Engineer: The target is shikimate kinase from Bacteroidota, possibly one domain of it: MMNQTIYLTGYMACGKSALAKALSSSLDRTTVDLDHHVENQWERTIEEGIEQFGELEFRRIERILLRELPTENQILSTGGGTACFYGNMDWMLANGLVVYLKMSPSNLSQRIIADREAGIVRHLVDFVSDEDMTEFVAKHLFERQGFYGQAHHIIDGNLPLEEQVKALMLVLPTED

The starting binder is a 63-residue minibinder: QPYLDLTDEEYEIYVRYAQEILAEGRTEFSEAQREYFRQAAESKDADRYRPLRELVAQLANQR

This is the structural model for those sequences.
Amino acid sequence: MMNQTIYLTGYMACGKSALAKALSSSLDRTTVDLDHHVENQWERTIEEGIEQFGELEFRRIERILLRELPTENQILSTGGGTACFYGNMDWMLANGLVVYLKMSPSNLSQRIIADREAGIVRHLVDFVSDEDMTEFVAKHLFERQGFYGQAHHIIDGNLPLEEQVKALMLVLPTED
Amino acid sequence: QPYLDLTDEEYEIYVRYAQEILAEGRTEFSEAQREYFRQAAESKDADRYRPLRELVAQLANQR
């Protein structure tokens, strides 16, 4: 219980990986990035796999690999859609501590546009223009809020990273 | 207040989109998601600042 895996959920670009790394230092725990883990096991990028086999095959593999990972002593950064498919949210709630890293649609949009300019490919928004990004993100996030909001804890992702860590440390079960 | 604060624009997008989803009869959403959309679509001006967290909690209790 005190050492159960922490599952970080939230929309793409919300900063789950950065928070996981910062928590890793504070908790002396291993981090896992679920998307990276999927790509390693699938031996292709998620984008390549979706193009070749479809999104449903990606979600099937994601479900399997999520549930094969240890449920103790880890900080797992999930993909933006992980919590929304195949009962994964219910499974994470039953097997660990689920945290939603919440960020406003406008901040998410700005980060997605900046990532695009830096060459980061995100298949779900590839067709969306910069001008339409905030409205698209707001609508897409609205569709997903029913999943993310079930988390045990919600952390304000608009805060500086150090403040996010501080807020989360206050609600974690004591281990040290 | 991160849990309470949708901007007026974000709130209006959510309400409009919820109304569109229900009117179009879209089938890709679960019954829990449709109930969440229904509550959003029925929001009045007094309800526009209702915390998103409270709406999500209602849906979670239906599971």

What does the site look like?

Analyst: It is largely helical, including the target's Pro105, Ser106 and a stretch from Thr134 to Gln150 that mixes charged and aromatic side chains. Strands contribute Lys102 and Ile154 to Asp156. All structures and outcomes here are computed, with binding effects predicted from modelled interfaces rather than measured.

Engineer: Taking the starting binder as the parent sequence, what about aspartate in place of Glu10 and isoleucine in place of Tyr36?

Analyst: The parent has no reliable pose, so neither original residue has a known partner. The calculation disfavors the variant, which also lacks a dependable placement.

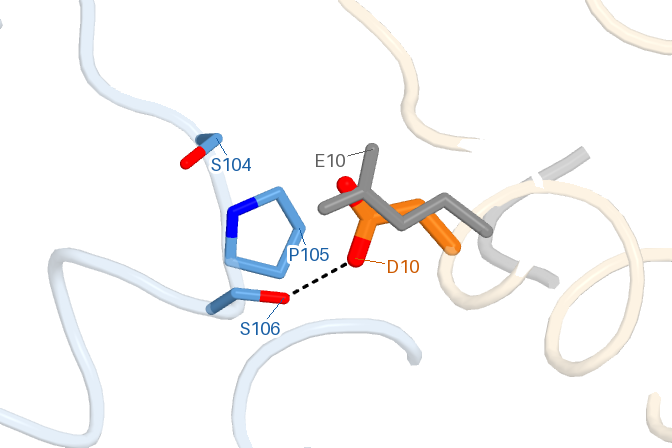
Aspartate in place of Glu10 near target Pro105 and Ser106, with the old side chain gray, the new one orange and target residues blue. Throughout, dashed lines are the polar contacts of just the one model drawn; the text counts only contacts that most of the models share.

Engineer: And arginine in place of Glu10, with serine in place of Val56 in the third helix?

Analyst: This pair is disfavored. It reverses a charge and removes a hydrophobic side chain, but no clear pose emerges to show which matters.

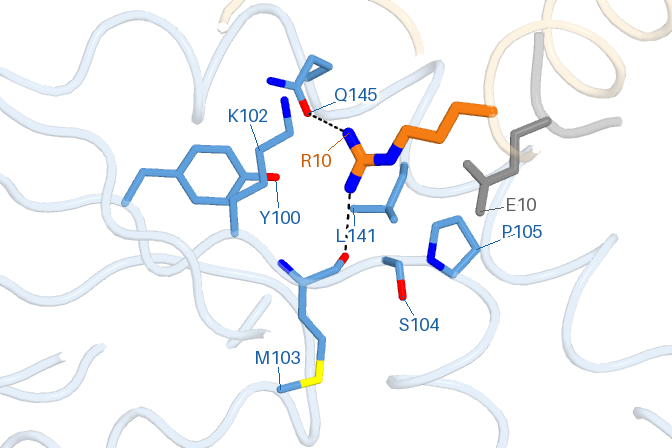
Arginine in place of Glu10, with target Lys102, Pro105 and Leu141.

Engineer: Suppose arginine in place of Glu10 comes with methionine in place of Ile13, phenylalanine in place of Tyr14 and glutamate in place of Gln33.

Analyst: The calculation disfavors that combination, and the binder's position stays uncertain.

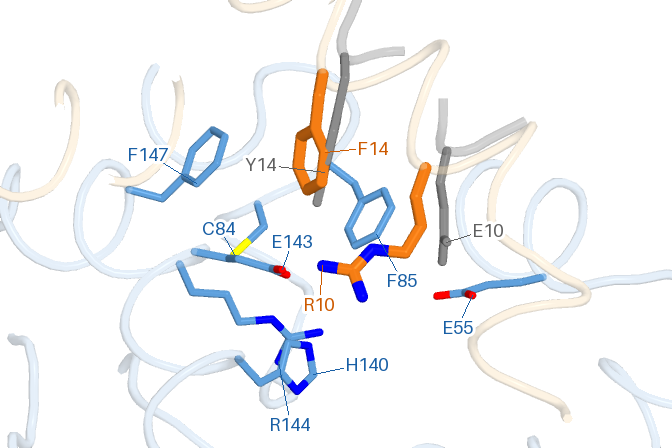
Arginine in place of Glu10 and phenylalanine in place of Tyr14, with target His140, Glu143 and Phe147.

Engineer: What about arginine in place of Glu10 with phenylalanine in place of Ala18?

Analyst: It is disfavored. Extra aromatic bulk on the first helix brings no credible interface in this pairing.

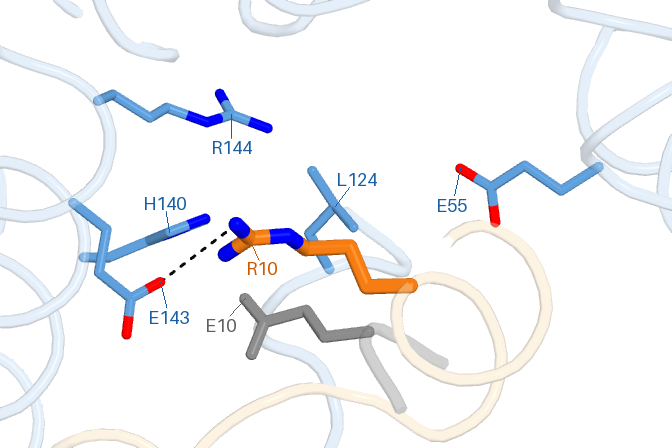
Arginine in place of Glu10, with target His140, Glu143 and Arg144.

Engineer: How about phenylalanine in place of Tyr3, lysine in place of Ile13, methionine in place of Tyr14 and leucine in place of Phe29?

Analyst: The set is disfavored by the calculation, with no trustworthy contacts to explain why.

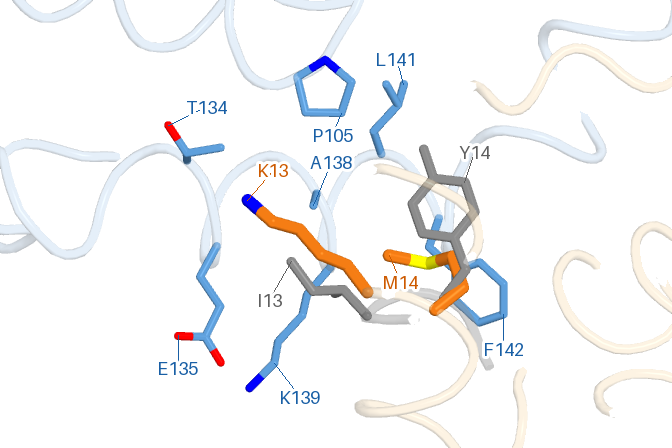
Methionine in place of Tyr14 and lysine in place of Ile13, with target Glu135, Ala138 and Phe142.

Engineer: And serine in place of Glu10, with asparagine in place of Phe29 in a loop?

Analyst: These smaller polar residues are disfavored together, and the pose remains unresolved.

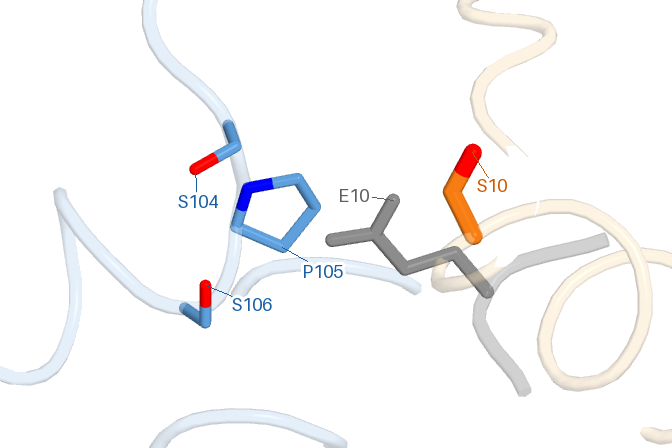
Serine in place of Glu10, with target Ser104, Pro105 and Ser106.

Engineer: What of leucine in place of Tyr3, glutamate in place of Asp8, arginine in place of Tyr11 and glutamate in place of Arg38?

Analyst: The calculation favors this variant, which becomes the parent sequence. The binder now has a pose, yet none of the new residues touches the target consistently. The contacts don't explain the gain, and no single replacement can take credit.

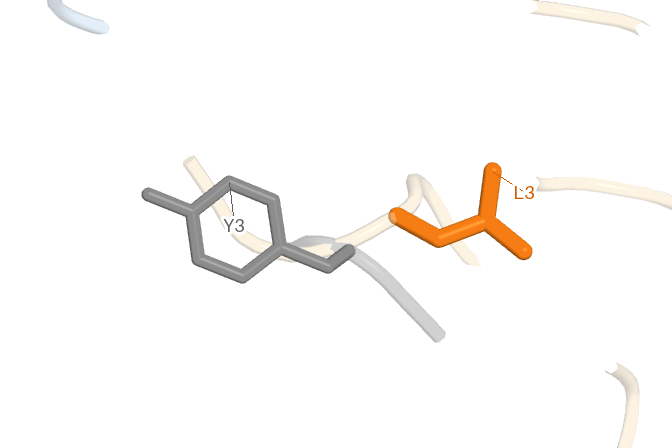
Leucine in place of Tyr3, with no target residue near enough to draw.

Engineer: Binder Gln1 grazes target Gly149 and Ile154, while Pro2 has no regular partner. What about serine in place of Gln1 and aspartate in place of Pro2?

Analyst: The pair is favored and carried forward. Neither new residue holds a contact, but binder Ile21 now rests on target Phe142, while Gln33 loses a hydrogen bond to target Glu143. The benefit may be indirect, through how the binder sits.

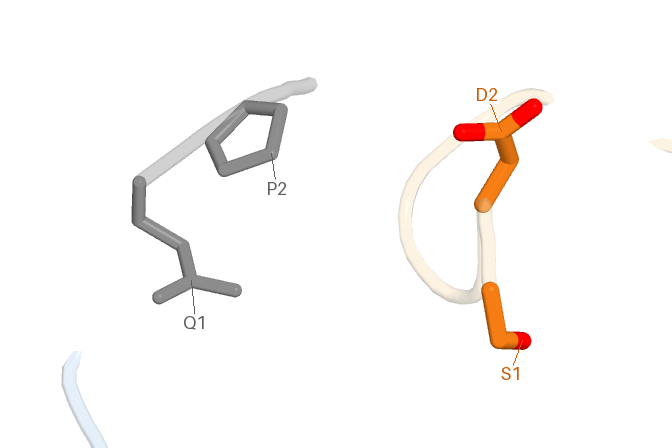
Serine in place of Gln1 and aspartate in place of Pro2, with no target residue within drawing range.

Engineer: In this parent, Leu3 lies against target Ile154, Ile155 and Asp156, its backbone hydrogen-bonded to Lys102. Binder Arg26 forms a salt bridge with target Glu143. What about serine in place of Leu3 and alanine in place of Arg26?

Analyst: The calculation strongly disfavors them, and the pose dissolves. Serine offers little hydrophobic surface and alanine cannot pair with an acid, so either loss could be responsible.

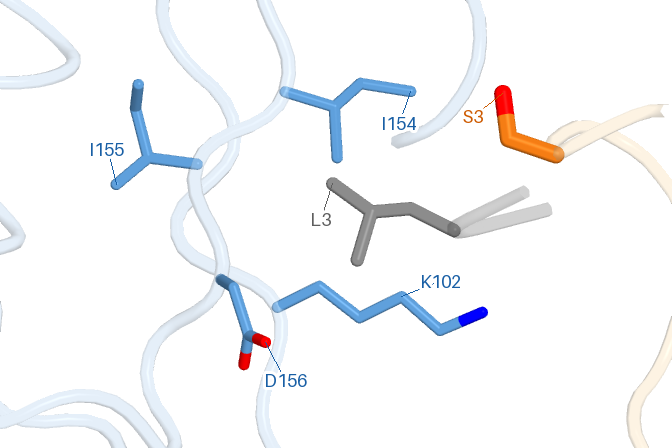
Serine in place of Leu3, with target Lys102, Ile154, Ile155 and Asp156.

Engineer: Binder Ala32, in the second helix, touches target Phe147, and loop residue Ala46 has no steady partner. How do proline in place of Ala32 and glycine in place of Ala46 fare?

Analyst: They are strongly favored, giving a new parent sequence. Pro32 covers target Gly146 as well as Phe147, while Gly46 makes no lasting contact. Proline's ring plausibly fits the flat patch beside a glycine and suits the start of a helix, though a looser loop at Gly46 could also contribute.

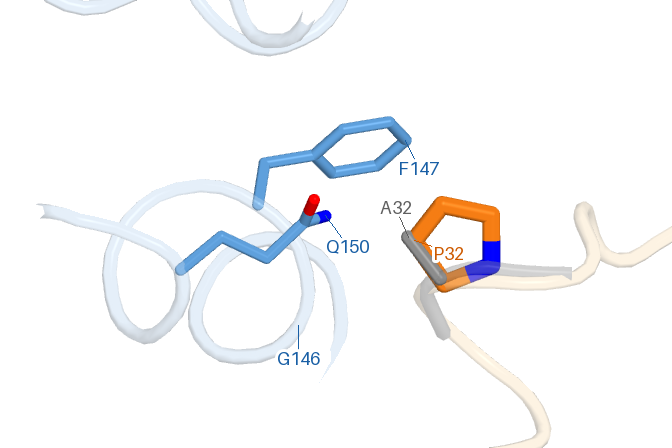
Proline in place of Ala32, with target Gly146, Phe147 and Gln150.

Engineer: Binder Tyr17 lies across target Lys139, Phe142 and Glu143, hydrogen-bonding to the last, and Leu52 also meets Phe142. What about histidine in place of Tyr17 and phenylalanine in place of Leu52?

Analyst: That variant is heavily disfavored and has no reliable pose. Shrinking one neighbor of target Phe142 while enlarging another may spoil the fit around its ring.

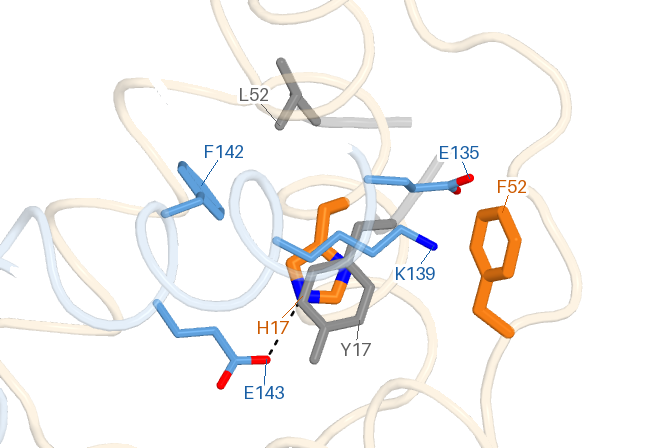
Histidine in place of Tyr17 and phenylalanine in place of Leu52, with target Lys139, Phe142 and Glu143.

Engineer: Binder Tyr14 contacts target Ala138 and Phe142, and Phe37 contacts that same ring. What about leucine in place of Tyr14 and leucine in place of Phe37?

Analyst: The calculation disfavors this by a wide margin. Leu37 still reaches Phe142, but Leu14 loses its hold and the binder shifts. Its Phe29 and Gln33 move onto Phe142 as Ile21 leaves, and Pro32 parts from target Phe147. Leucines are probably too small to preserve the pocket the two aromatics help form.

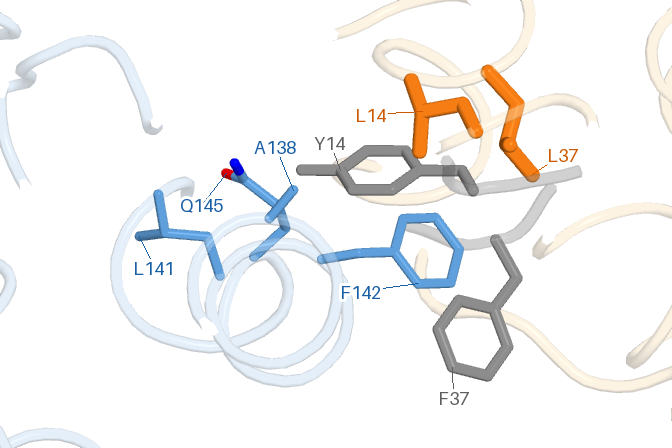
Leucine in place of both Tyr14 and Phe37, with target Ala138, Leu141 and Phe142.

Engineer: Leu3 still lies on the target's strands, and Tyr17 hydrogen-bonds to target Glu143. What about phenylalanine in place of each?

Analyst: The result is strongly disfavored. Phe3 keeps only target Ile154, and Phe17, lacking a hydroxyl, keeps Lys139 and Phe142 but loses Glu143. The pose moves, and binder Glu10 trades its salt bridge with target Lys102 for hydrogen bonds to Ser106. Extra bulk at position 3 and the missing hydroxyl are both plausible causes.

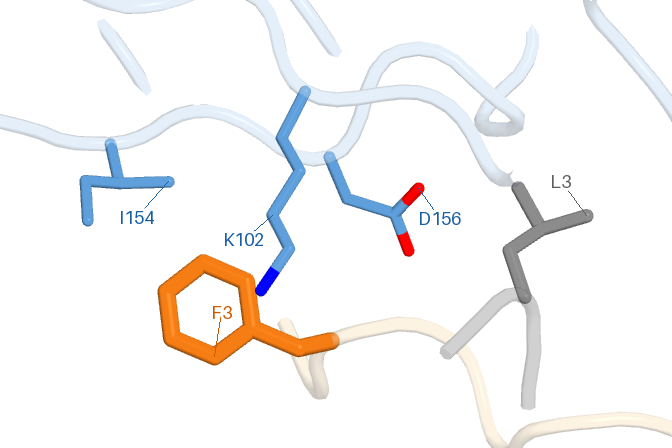
Phenylalanine in place of Leu3, with target Lys102, Ile154 and Asp156.

Engineer: Binder Ser30 only brushes target Phe147, and Gln62 has no stable contact. What about alanine in place of each?

Analyst: The calculation disfavors it. Neither alanine engages the target, and the binder slides. Leu3 leaves target Ile154 and Ile155, and Asp2 takes over the backbone bond to Lys102. Serine just before a helix often caps it, so Ser30 may matter for the binder's own shape.

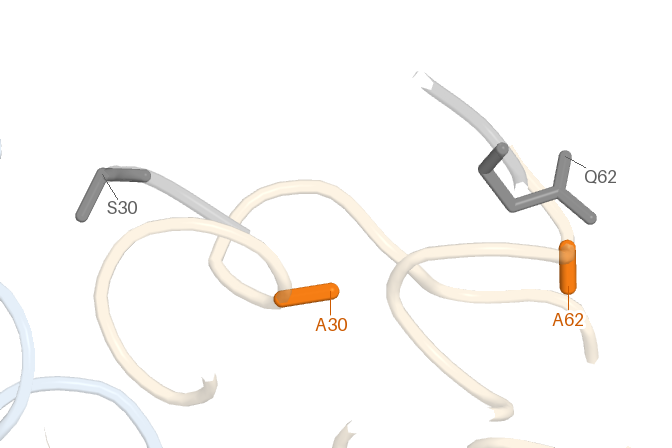
Alanine in place of both Ser30 and Gln62, with no target residue close enough to show.

Engineer: What if alanine in place of Ser30, beside target Phe147, accompanies histidine in place of Tyr17, the partner of target Glu143?

Analyst: This is disfavored. His17 keeps the hydrogen bond and still touches target Lys139 and Phe142, but packs less against Glu143, while Ala30 makes no steady contact. The same slide appears, pointing toward the shared Ser30 replacement without proving it.

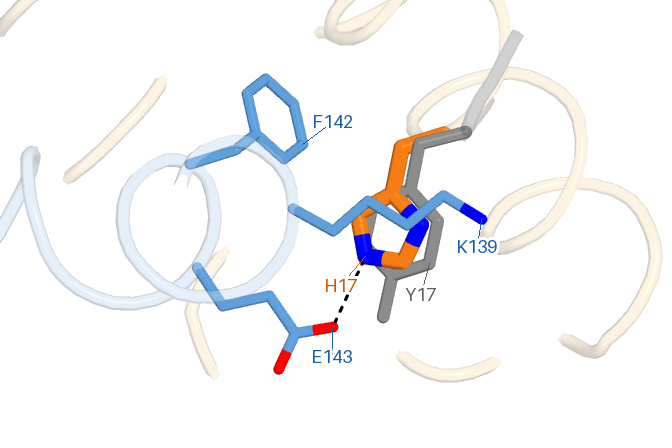
Histidine in place of Tyr17, with target Lys139, Phe142 and Glu143.

Engineer: And histidine in place of Tyr17, with arginine in place of Glu35, which has no regular target partner?

Analyst: The calculation strongly disfavors the pair. His17 retains all of tyrosine's partners, and Arg35 gains none. Binder Tyr14 picks up target Gln145, but Pro32 loses Phe147 and Gln33 loses its bond to the backbone of Glu143. The second helix may be less well seated, though the local contacts don't explain so large a drop.

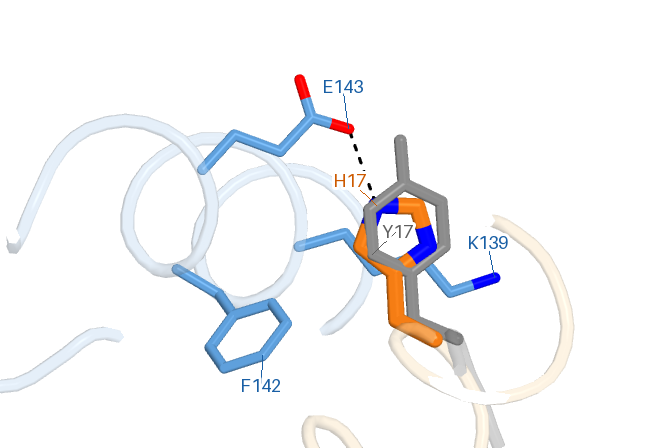
Histidine in place of Tyr17, with target Lys139, Phe142 and Glu143.

Engineer: Binder Leu4 rests on target Gly149 and Ile154, and Arg16 pairs with target Glu135. What about valine in place of Leu4 and glutamine in place of Arg16?

Analyst: They are sharply disfavored. Val4 loses contact, and neighboring Leu3 comes off the strands. Gln16 merely skims target Glu135 and Lys139. Shorter hydrophobic reach and a lost charge pair could both contribute.

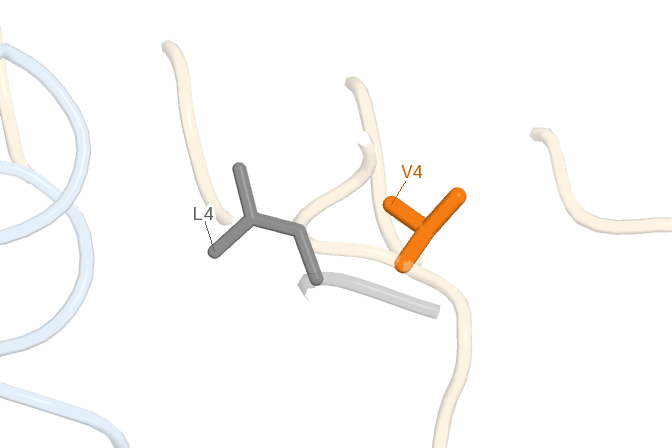
Valine in place of Leu4, with no target residue near enough to draw.

Engineer: Binder Ile13 sits against target Glu135 and Ala138. What about valine in place of Ile13, with isoleucine in place of Arg16, the salt-bridge partner of Glu135?

Analyst: The calculation strongly disfavors this variant, and no convincing pose survives. Both variants lacking Arg16 fare badly, consistent with a useful salt bridge, but neither isolates it.

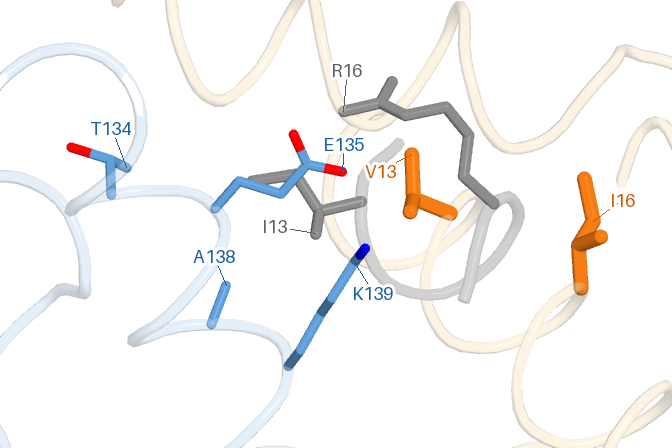
Valine in place of Ile13 and isoleucine in place of Arg16, with target Glu135, Ala138 and Lys139.

Engineer: Which design is best overall?

Analyst: The parent carrying Ser1, Asp2, Leu3, Glu8, Arg11, Pro32, Glu38 and Gly46 is strongly favored over the start, with a confidently predicted interface: SDLLDLTEEEREIYVRYAQEILAEGRTEFSEPQREYFEQAAESKDGDRYRPLRELVAQLANQR

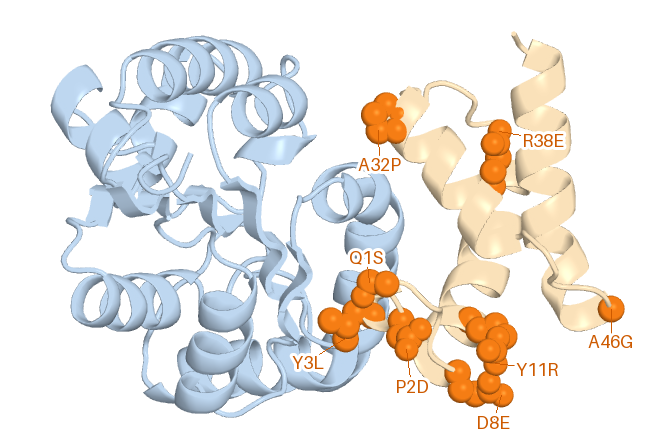
The final complex, with the target pale blue, the binder pale orange and side chains that differ from the start as orange spheres.

Engineer: What does this target want from a binder?

Analyst: The predictions favor a hydrophobic pocket around target Phe142, built from binder Tyr14, Tyr17, Ile21, Tyr36, Phe37, Leu52 and Leu55. Beside it, binder Ile13 covers target Ala138, Pro32 covers Gly146 and Phe147, and leucines at positions 3 and 4 lie against Ile154.

Around the rim, the favored design pairs opposite charges: binder Glu10 with target Lys102, Arg16 with Glu135, Glu20 with Lys139, and Arg26 with Glu143. That last acid also accepts a hydrogen bond from binder Tyr17.

The predictions argue against shrinking the pocket's aromatics, resizing the two N-terminal leucines, removing the paired arginines, or replacing Tyr17 or Ser30. Each warning comes from combined replacements, so the individual contributions remain inferences.